Scientist: The target is a DUF427 domain-containing protein from Streptomycetaceae: MTPHSPGTSTGTGTGTGAHRVEVVPGTQHVTVTIDGRVVAESRRPLLLFETGLPVRYYLPPQDVDLSLFEPTDTHTTCPFKGEAAYWTYRGTEGGGGPRPDVVWAYPDPLDTVAEIKDHLSFYDTVADISVKDTD

The starting antibody Fv, with heavy (HC) and light (LC) chains each numbered sequentially, is: VH: QVQLVQSGAEVKKPGASVKVSCRASGYTITDYGVHWVRQAPGQGLEWMGWSLPDLGKTNYTQKFQGRVTLTTDTSINTAYMELSRLRPDDTAVYYCARVRYTIHGIVLDEPWGQGTLVTVSS VL: QSVLTQPPSASGSPGQSVTISCTGTSNDIGRFGLVSWYQHHPGKAPKLMIYEVSNRPSGVPDRFSGSKSGNTASLTVSGLQAEDEADYYCNSQTDGMKYVFGGGTKLTVL

Backbone model:
């Protein structure tokens, strides 16, 4: 039995809580909009559940308009997922300016989350992420 | 209330070791981890290392590799930092702080312990 | 490289904006997006003000903002208030999931 929800131990004495990360294929319809422009649309997101964190949607690169983004030299290293690489949204003429490092992906994720390899996820403080259940 | 409570001040001679304790209350220490940071008199903050008991991993800045040992006793909800081969320039206030897990890694967050003054003098 | 470079002091009048710089290298600030800022009042524990370059933890006023460009990160404090007088430290992840602090900046509110 594999836990799928983020959780914090609340037990007394010797709690059994641990930081967990789980990837589940989803069927949700996910649409990502930045500054009024749809940049991604997918019906095959991966849902990543991580203890104490909101669910994150990881979209196949085929469902993201990568021409709107520039890769950057920014990285982060997570002890549970591995090293992430980042992209900046270029912005458009007449729109807002660039949105730095708003998108990340794991090109070589740790084995426990191997499924998210090259899938893209977005900061919801910058992007508007609309999620609808299908049918 | 979530807090970290550290052991009391210590005075040591050069060449000795010190072991600072950091007890968590209001949460289970193995659900997160602990950063260790020190501040020498008149100086800024210096990161020493972290422990992640859930993964059984520790890490140190290269400066302290071979001299610092980070451990956790889950039965008493307590993390420890032991620094060996003490030198006078190890005189500092030593802090523990809780690890914050983010979607991209770990961050040094709250709570912090109250600090433990370790004085090394001959 | 074991210390990020910050100006030793900064100052501003109430209501003004102050920006504190934090300069590293391509092995820390220039490579990693795990950049944080800490406020340290004497006699108290440091408080996390910004993490992941620009994110504010719950309870931190929106007059605190962070950014980075190249090897330099910046903390901007707008609408300066007396309680903002403190030491400010930047911090960055480095290779191997290690971390480094800046030397600290004493912010004075005039």

Colleague: All structures and binding outcomes here are computed predictions, not measurements.

Scientist: The first round is HC L55V/T102L/I103V with LC R31K. HC Leu55 rests on target Pro79 and Phe80, and HC Thr102 grazes target Glu50 and Leu53. HC Ile103 contacts target Leu53, Arg56 and Trp104, while LC Arg31 lies against target His75 and forms a salt bridge with Glu83. Better, worse or a tie?

Colleague: Worse, by prediction, so the starting design remains the parent. HC Val55 loses target Pro79, HC Val103 loses target Leu53 and Arg56, and LC Lys31 keeps only a backbone hydrogen bond to target His75. HC Leu102 adds nothing. Shorter side chains probably reach less of the surface, though no single substitution can be blamed.

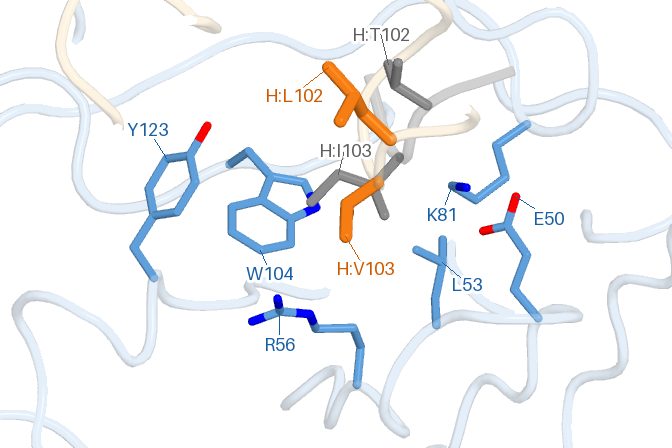
HC I103V/T102L near target Glu50, Leu53, Arg56 and Trp104, with old side chains gray, new ones orange and target residues blue. Throughout, dashed lines are the polar contacts of just the one model drawn; the text counts only contacts that most of the models share.

Scientist: LC Ser54 has no lasting target contact. Would you expect LC S54R to loosen the hold?

Colleague: No, the predicted hold tightens, and this becomes the parent. LC Arg54 reaches target Pro100, although LC Phe32 leaves target His75. Arginine's long side chain plausibly spans a gap that serine cannot.

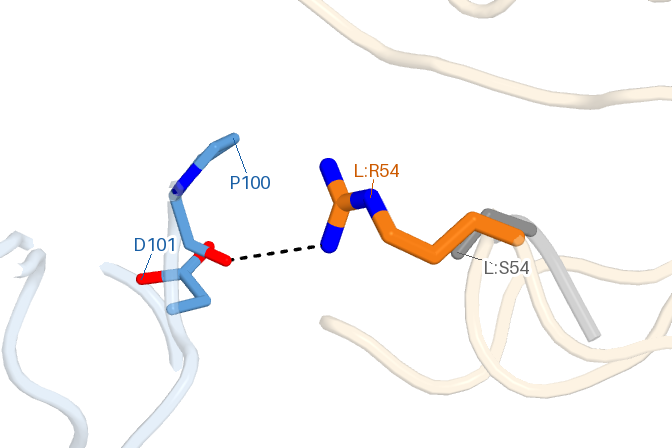
LC S54R with target Pro100 and Asp101.

Scientist: HC Gly105 brushes target Thr77, Cys78 and Pro79, and LC Gly33 hydrogen-bonds to target His75, backbone to backbone. Will HC G105R with LC G33W engage more strongly?

Colleague: No, predicted binding is far weaker, with no reliable placement on the target. The parent stays. Both glycines sit close to the target, so one or both may lack room for a bulky side chain.

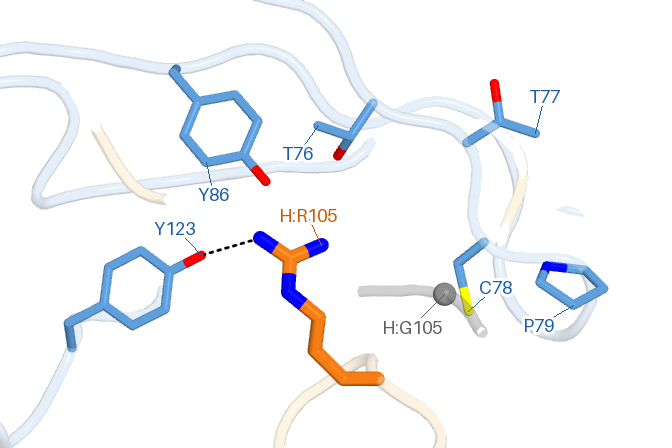
HC G105R beside target Thr76, Thr77, Cys78 and Pro79.

Scientist: LC Glu52 hydrogen-bonds to target Tyr123. Does LC E52Y outperform the parent?

Colleague: No, it is predicted to underperform and is dropped. LC Tyr52 lies against target Tyr123 without the hydrogen bond. Some contacts appear elsewhere, but LC Leu34 loses target Thr76. I infer that a well-placed hydrogen-bond acceptor is worth more here than an aromatic ring.

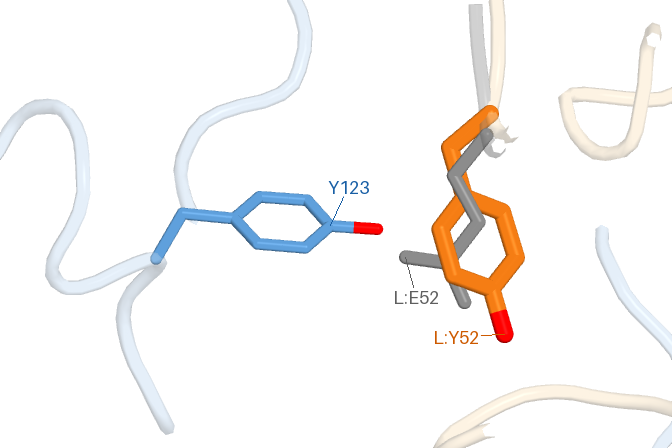
LC E52Y with target Tyr123.

Scientist: Next is HC I103E with LC V53T. HC Ile103 touches target Leu53, Arg56 and Trp104, and its backbone bonds to Lys81 and Tyr106. LC Val53 makes no stable contact. Is affinity gained or lost?

Colleague: Predicted affinity rises, and both substitutions carry forward. HC Glu103 gives up target Trp104 but keeps the rest and forms a salt bridge with Arg56. LC Thr53 stays off the target, and HC His104 loses its hydrogen bond to target Tyr86. The new charge pair is the likeliest cause, though it isn't tested alone.

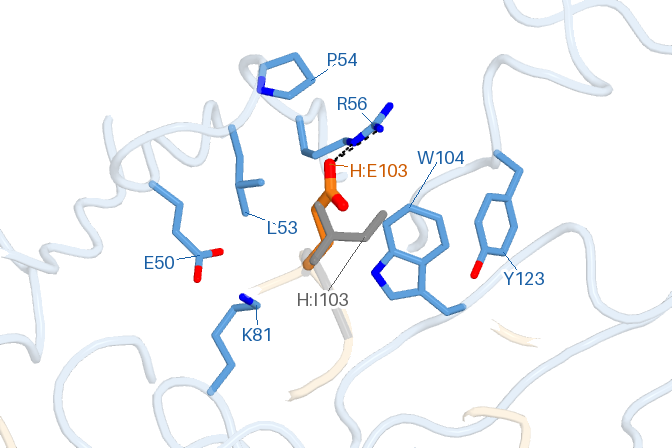
HC I103E among target Glu50, Leu53, Arg56, Lys81 and Trp104.

Scientist: HC Tyr101 sits against target His19 and Phe80, and LC Leu34 against target Thr76. How would you tag HC Y101T with LC L34I?

Colleague: A predicted tie, leaving the parent in place. Both new residues keep the same partners, and HC His104 adds a backbone bond to target Cys78. The ring at HC 101 seems dispensable.

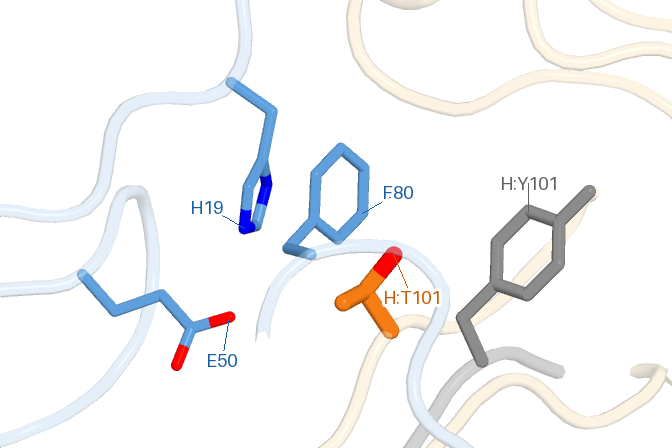
HC Y101T with target His19, Glu50 and Phe80.

Scientist: Now HC L55I/K57L/E103I with LC R54S. HC Leu55 covers target Pro79 and Phe80, HC Lys57 has no regular partner, HC Glu103 pairs with target Arg56, and LC Arg54 meets target Pro100. Does the hold loosen?

Colleague: Yes, greatly in the prediction, so none is kept. HC Ile55 touches only target Phe80, and HC Leu57 remains unengaged. The reversions remove the salt bridge and the target Pro100 contact. Undoing those earlier gains probably explains much of the drop.

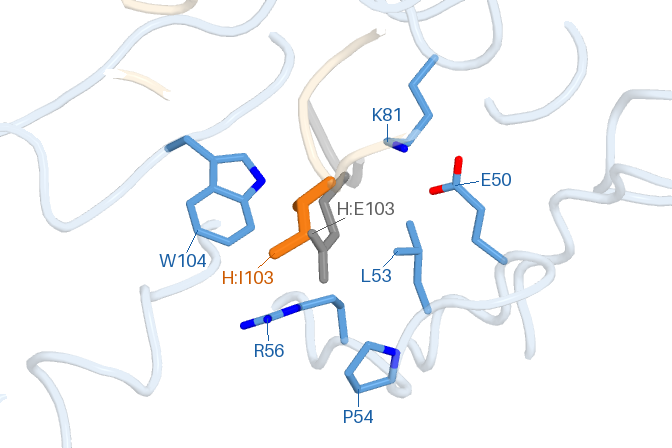
HC E103I with target Glu50, Leu53, Arg56, Lys81 and Trp104.

Scientist: Take HC L52M/Y101R with LC G33Y/R54P. On the target, HC Leu52 touches Pro79, HC Tyr101 touches His19 and Phe80, LC Gly33 bonds to His75, and LC Arg54 reaches Pro100. Will engagement strengthen?

Colleague: No, it is predicted to be much weaker, with no trustworthy binding arrangement, and the parent stands. Again a large ring replaces LC Gly33, which makes crowding there a suspect, but any of these substitutions could contribute.

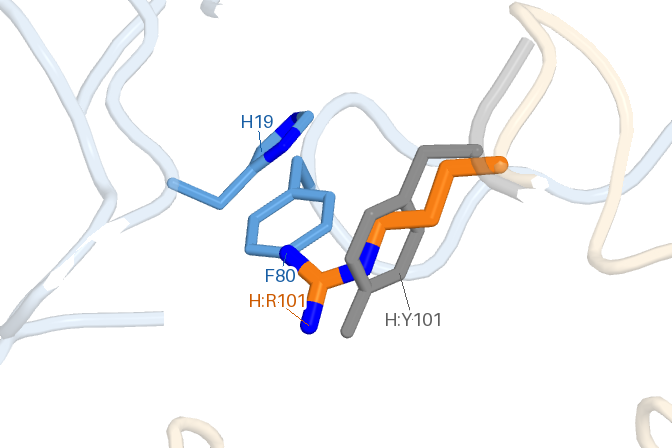
HC Y101R near target His19 and Phe80, with the variant overlaid on the parent's pose.

Scientist: Consider HC D54N/E103I with LC R54S/M97G. HC Asp54 hydrogen-bonds to the backbone of target Gly17 and His19, and LC Met97 lies on target Thr77 and Pro79. HC Glu103 and LC Arg54 still hold target Arg56 and Pro100, respectively. Does this beat the parent?

Colleague: No, it falls far short in predicted binding and is discarded. HC Asn54 loses the hydrogen bonds, LC Gly97 only skims target Thr77, and the salt bridge and Pro100 contact vanish again. Asparagine generally accepts hydrogen bonds less well than aspartate, and glycine has no side chain to pack, but their separate costs are unknown.

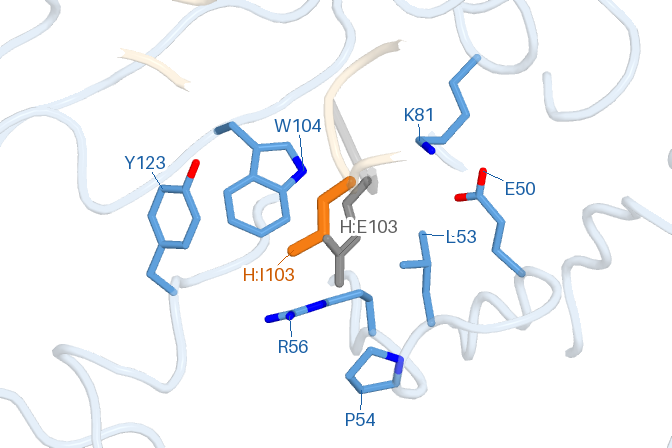
HC E103I amid target Leu53, Arg56, Lys81, Trp104 and Tyr123.

Scientist: LC Arg31 contacts target His75 through backbone and side chain, and pairs with Glu83. Does LC R31Y gain or lose affinity?

Colleague: Neither, as modelled, so arginine stays. LC Tyr31 keeps both kinds of contact with target His75, and packs against and hydrogen-bonds to Glu83. That apparently makes up for the salt bridge.

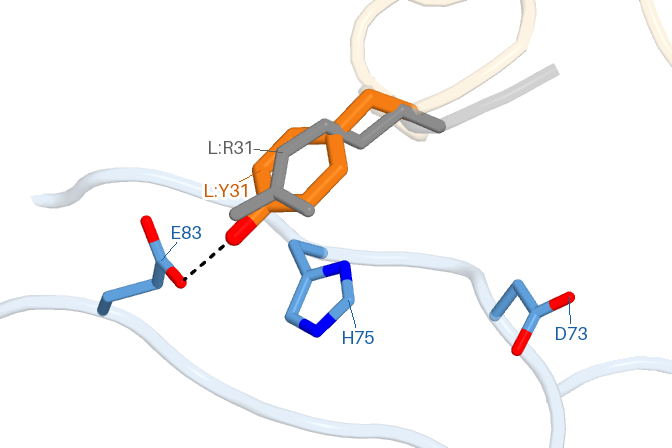
LC R31Y with target Asp73, His75 and Glu83.

Scientist: Then comes HC L55I with LC V35I/N55L/D95R. HC Leu55 contacts target Pro79 and Phe80, LC Asn55 grazes target Tyr123, and LC Val35 and Asp95 have no consistent partners. Better, worse or a tie?

Colleague: Predicted better, making this the new parent. LC Leu55 settles against target Tyr123, HC Ile55 keeps only target Phe80, and LC Ile35 and Arg95 stay unengaged. HC His104 gains a backbone bond to target Cys78. HC Glu103 shifts from target Leu53 toward Trp104 and the like-charged Glu50, and LC Arg31 loses its salt bridge. Leucine against an aromatic ring is a plausible benefit, but the credit belongs to the set.

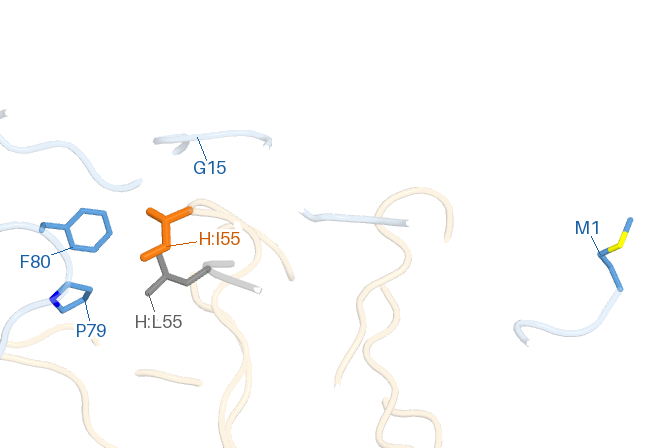
HC L55I near target Gly15, Pro79 and Phe80.

Scientist: Would LC G30T/F32Y/L34I/E52D loosen the hold? LC Gly30 is unengaged, LC Phe32 skims target Thr74 and His75, LC Leu34 rests on target Thr76, and LC Glu52 bonds to target Tyr123.

Colleague: Yes, the modelled hold is much looser, so the parent is retained. LC Thr30 and Tyr32 add little, and LC Ile34 keeps target Thr76. LC Asp52 scarcely reaches target Tyr123, and HC His104 loses hydrogen bonds to target Cys78 and Trp104. Aspartate may be too short, consistent with the earlier setback when LC 52 lost that bond.

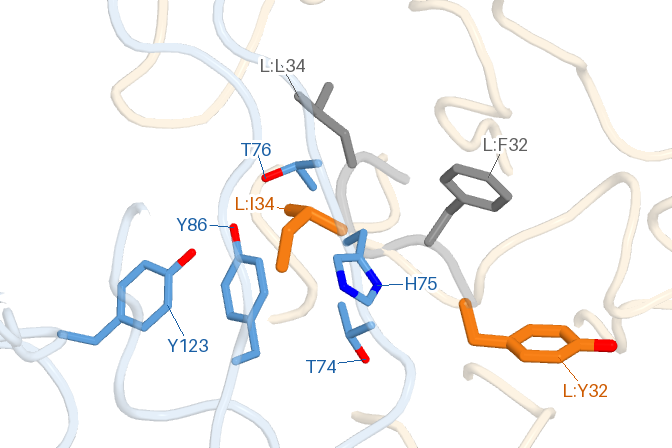
LC L34I/F32Y with target Thr74, His75, Thr76 and Tyr86.

Scientist: What about HC I55P/G56V/T102N with LC F32L? HC Ile55 packs against target Phe80. The others touch the target only lightly: HC Gly56 at Thr12, HC Thr102 at Glu50 and Leu53, and LC Phe32 at Thr74 and His75. Is engagement stronger?

Colleague: No, it is predicted to be far weaker, and these are dropped. The binder shifts, HC Pro55 hardly meets target Phe80, and HC Leu52 loses target Pro79. HC Val56 has no partner, while HC Asn102 and LC Leu32 stay marginal. Adding proline and removing glycine both restrict the backbone, which may distort this loop.

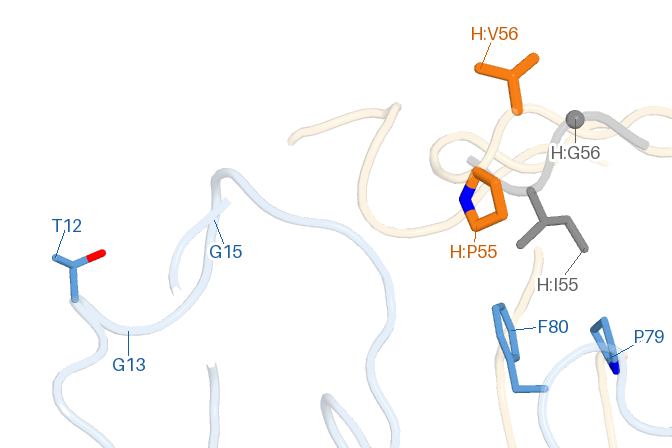
HC I55P/G56V near target Thr12, Gly15, Pro79 and Phe80.

Scientist: HC Tyr101 still touches target His19 and Phe80, and LC Gly30 has no firm contact. Does HC Y101T with LC G30S outperform the parent?

Colleague: No, predicted binding is on par, so the parent stays. HC Thr101 again keeps both partners, and LC Ser30 adds none. Contacts around HC Glu103 and His104 rearrange with no evident net benefit.

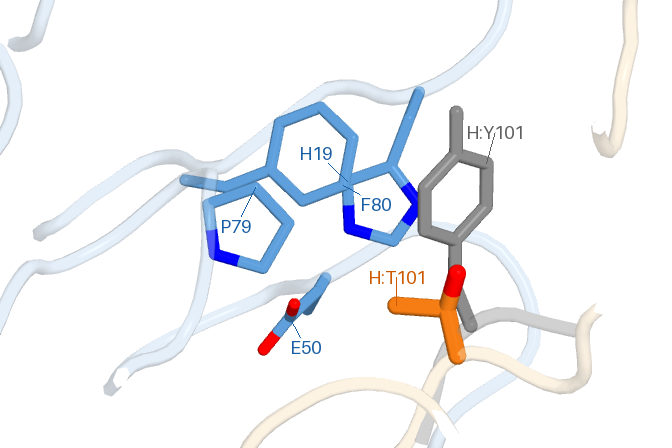
HC Y101T beside target His19, Glu50, Pro79 and Phe80.

Scientist: Which design comes out best overall?

Colleague: The one carrying HC L55I/I103E and LC V35I/V53T/S54R/N55L/D95R. It has a confidently modelled interface and is predicted to bind far better than the start: VH: QVQLVQSGAEVKKPGASVKVSCRASGYTITDYGVHWVRQAPGQGLEWMGWSLPDIGKTNYTQKFQGRVTLTTDTSINTAYMELSRLRPDDTAVYYCARVRYTEHGIVLDEPWGQGTLVTVSS VL: QSVLTQPPSASGSPGQSVTISCTGTSNDIGRFGLISWYQHHPGKAPKLMIYETRLRPSGVPDRFSGSKSGNTASLTVSGLQAEDEADYYCNSQTRGMKYVFGGGTKLTVL

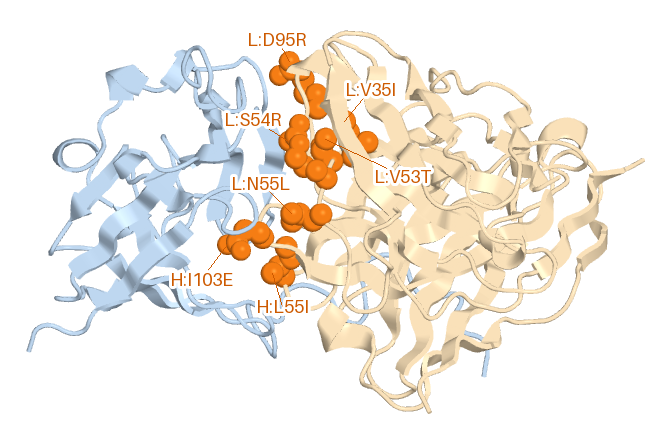
The whole final complex, with the target pale blue, the binder pale orange and side chains that differ from the start as orange spheres.

Scientist: So what does this target want from a binder?

Colleague: The predictions favor close coverage of target His75 through Phe80. Backbone bonds from LC 31 and 33 hold target His75, while LC Leu34, Gln93 and Met97 and HC Leu52, Ile55 and Ile106 line that stretch, mostly with nonpolar side chains. HC His104, never varied, hydrogen-bonds to target Tyr86, Trp104 and Tyr123.

Around that core, they favor glutamate at HC 103 for target Arg56 and a long side chain such as arginine at LC 54 for target Pro100. Target Tyr123 seems to suit glutamate at LC 52 and leucine at LC 55, and the target's Gly17 backbone suits aspartate at HC 54. HC 101 accepts tyrosine or threonine, and LC 31 arginine or tyrosine.

Avoid tyrosine at LC 52. On less direct evidence from combined substitutions, also avoid aspartate there, bulk at LC Gly33 or HC Gly105, and backbone-restricting substitutions at HC 55 and 56.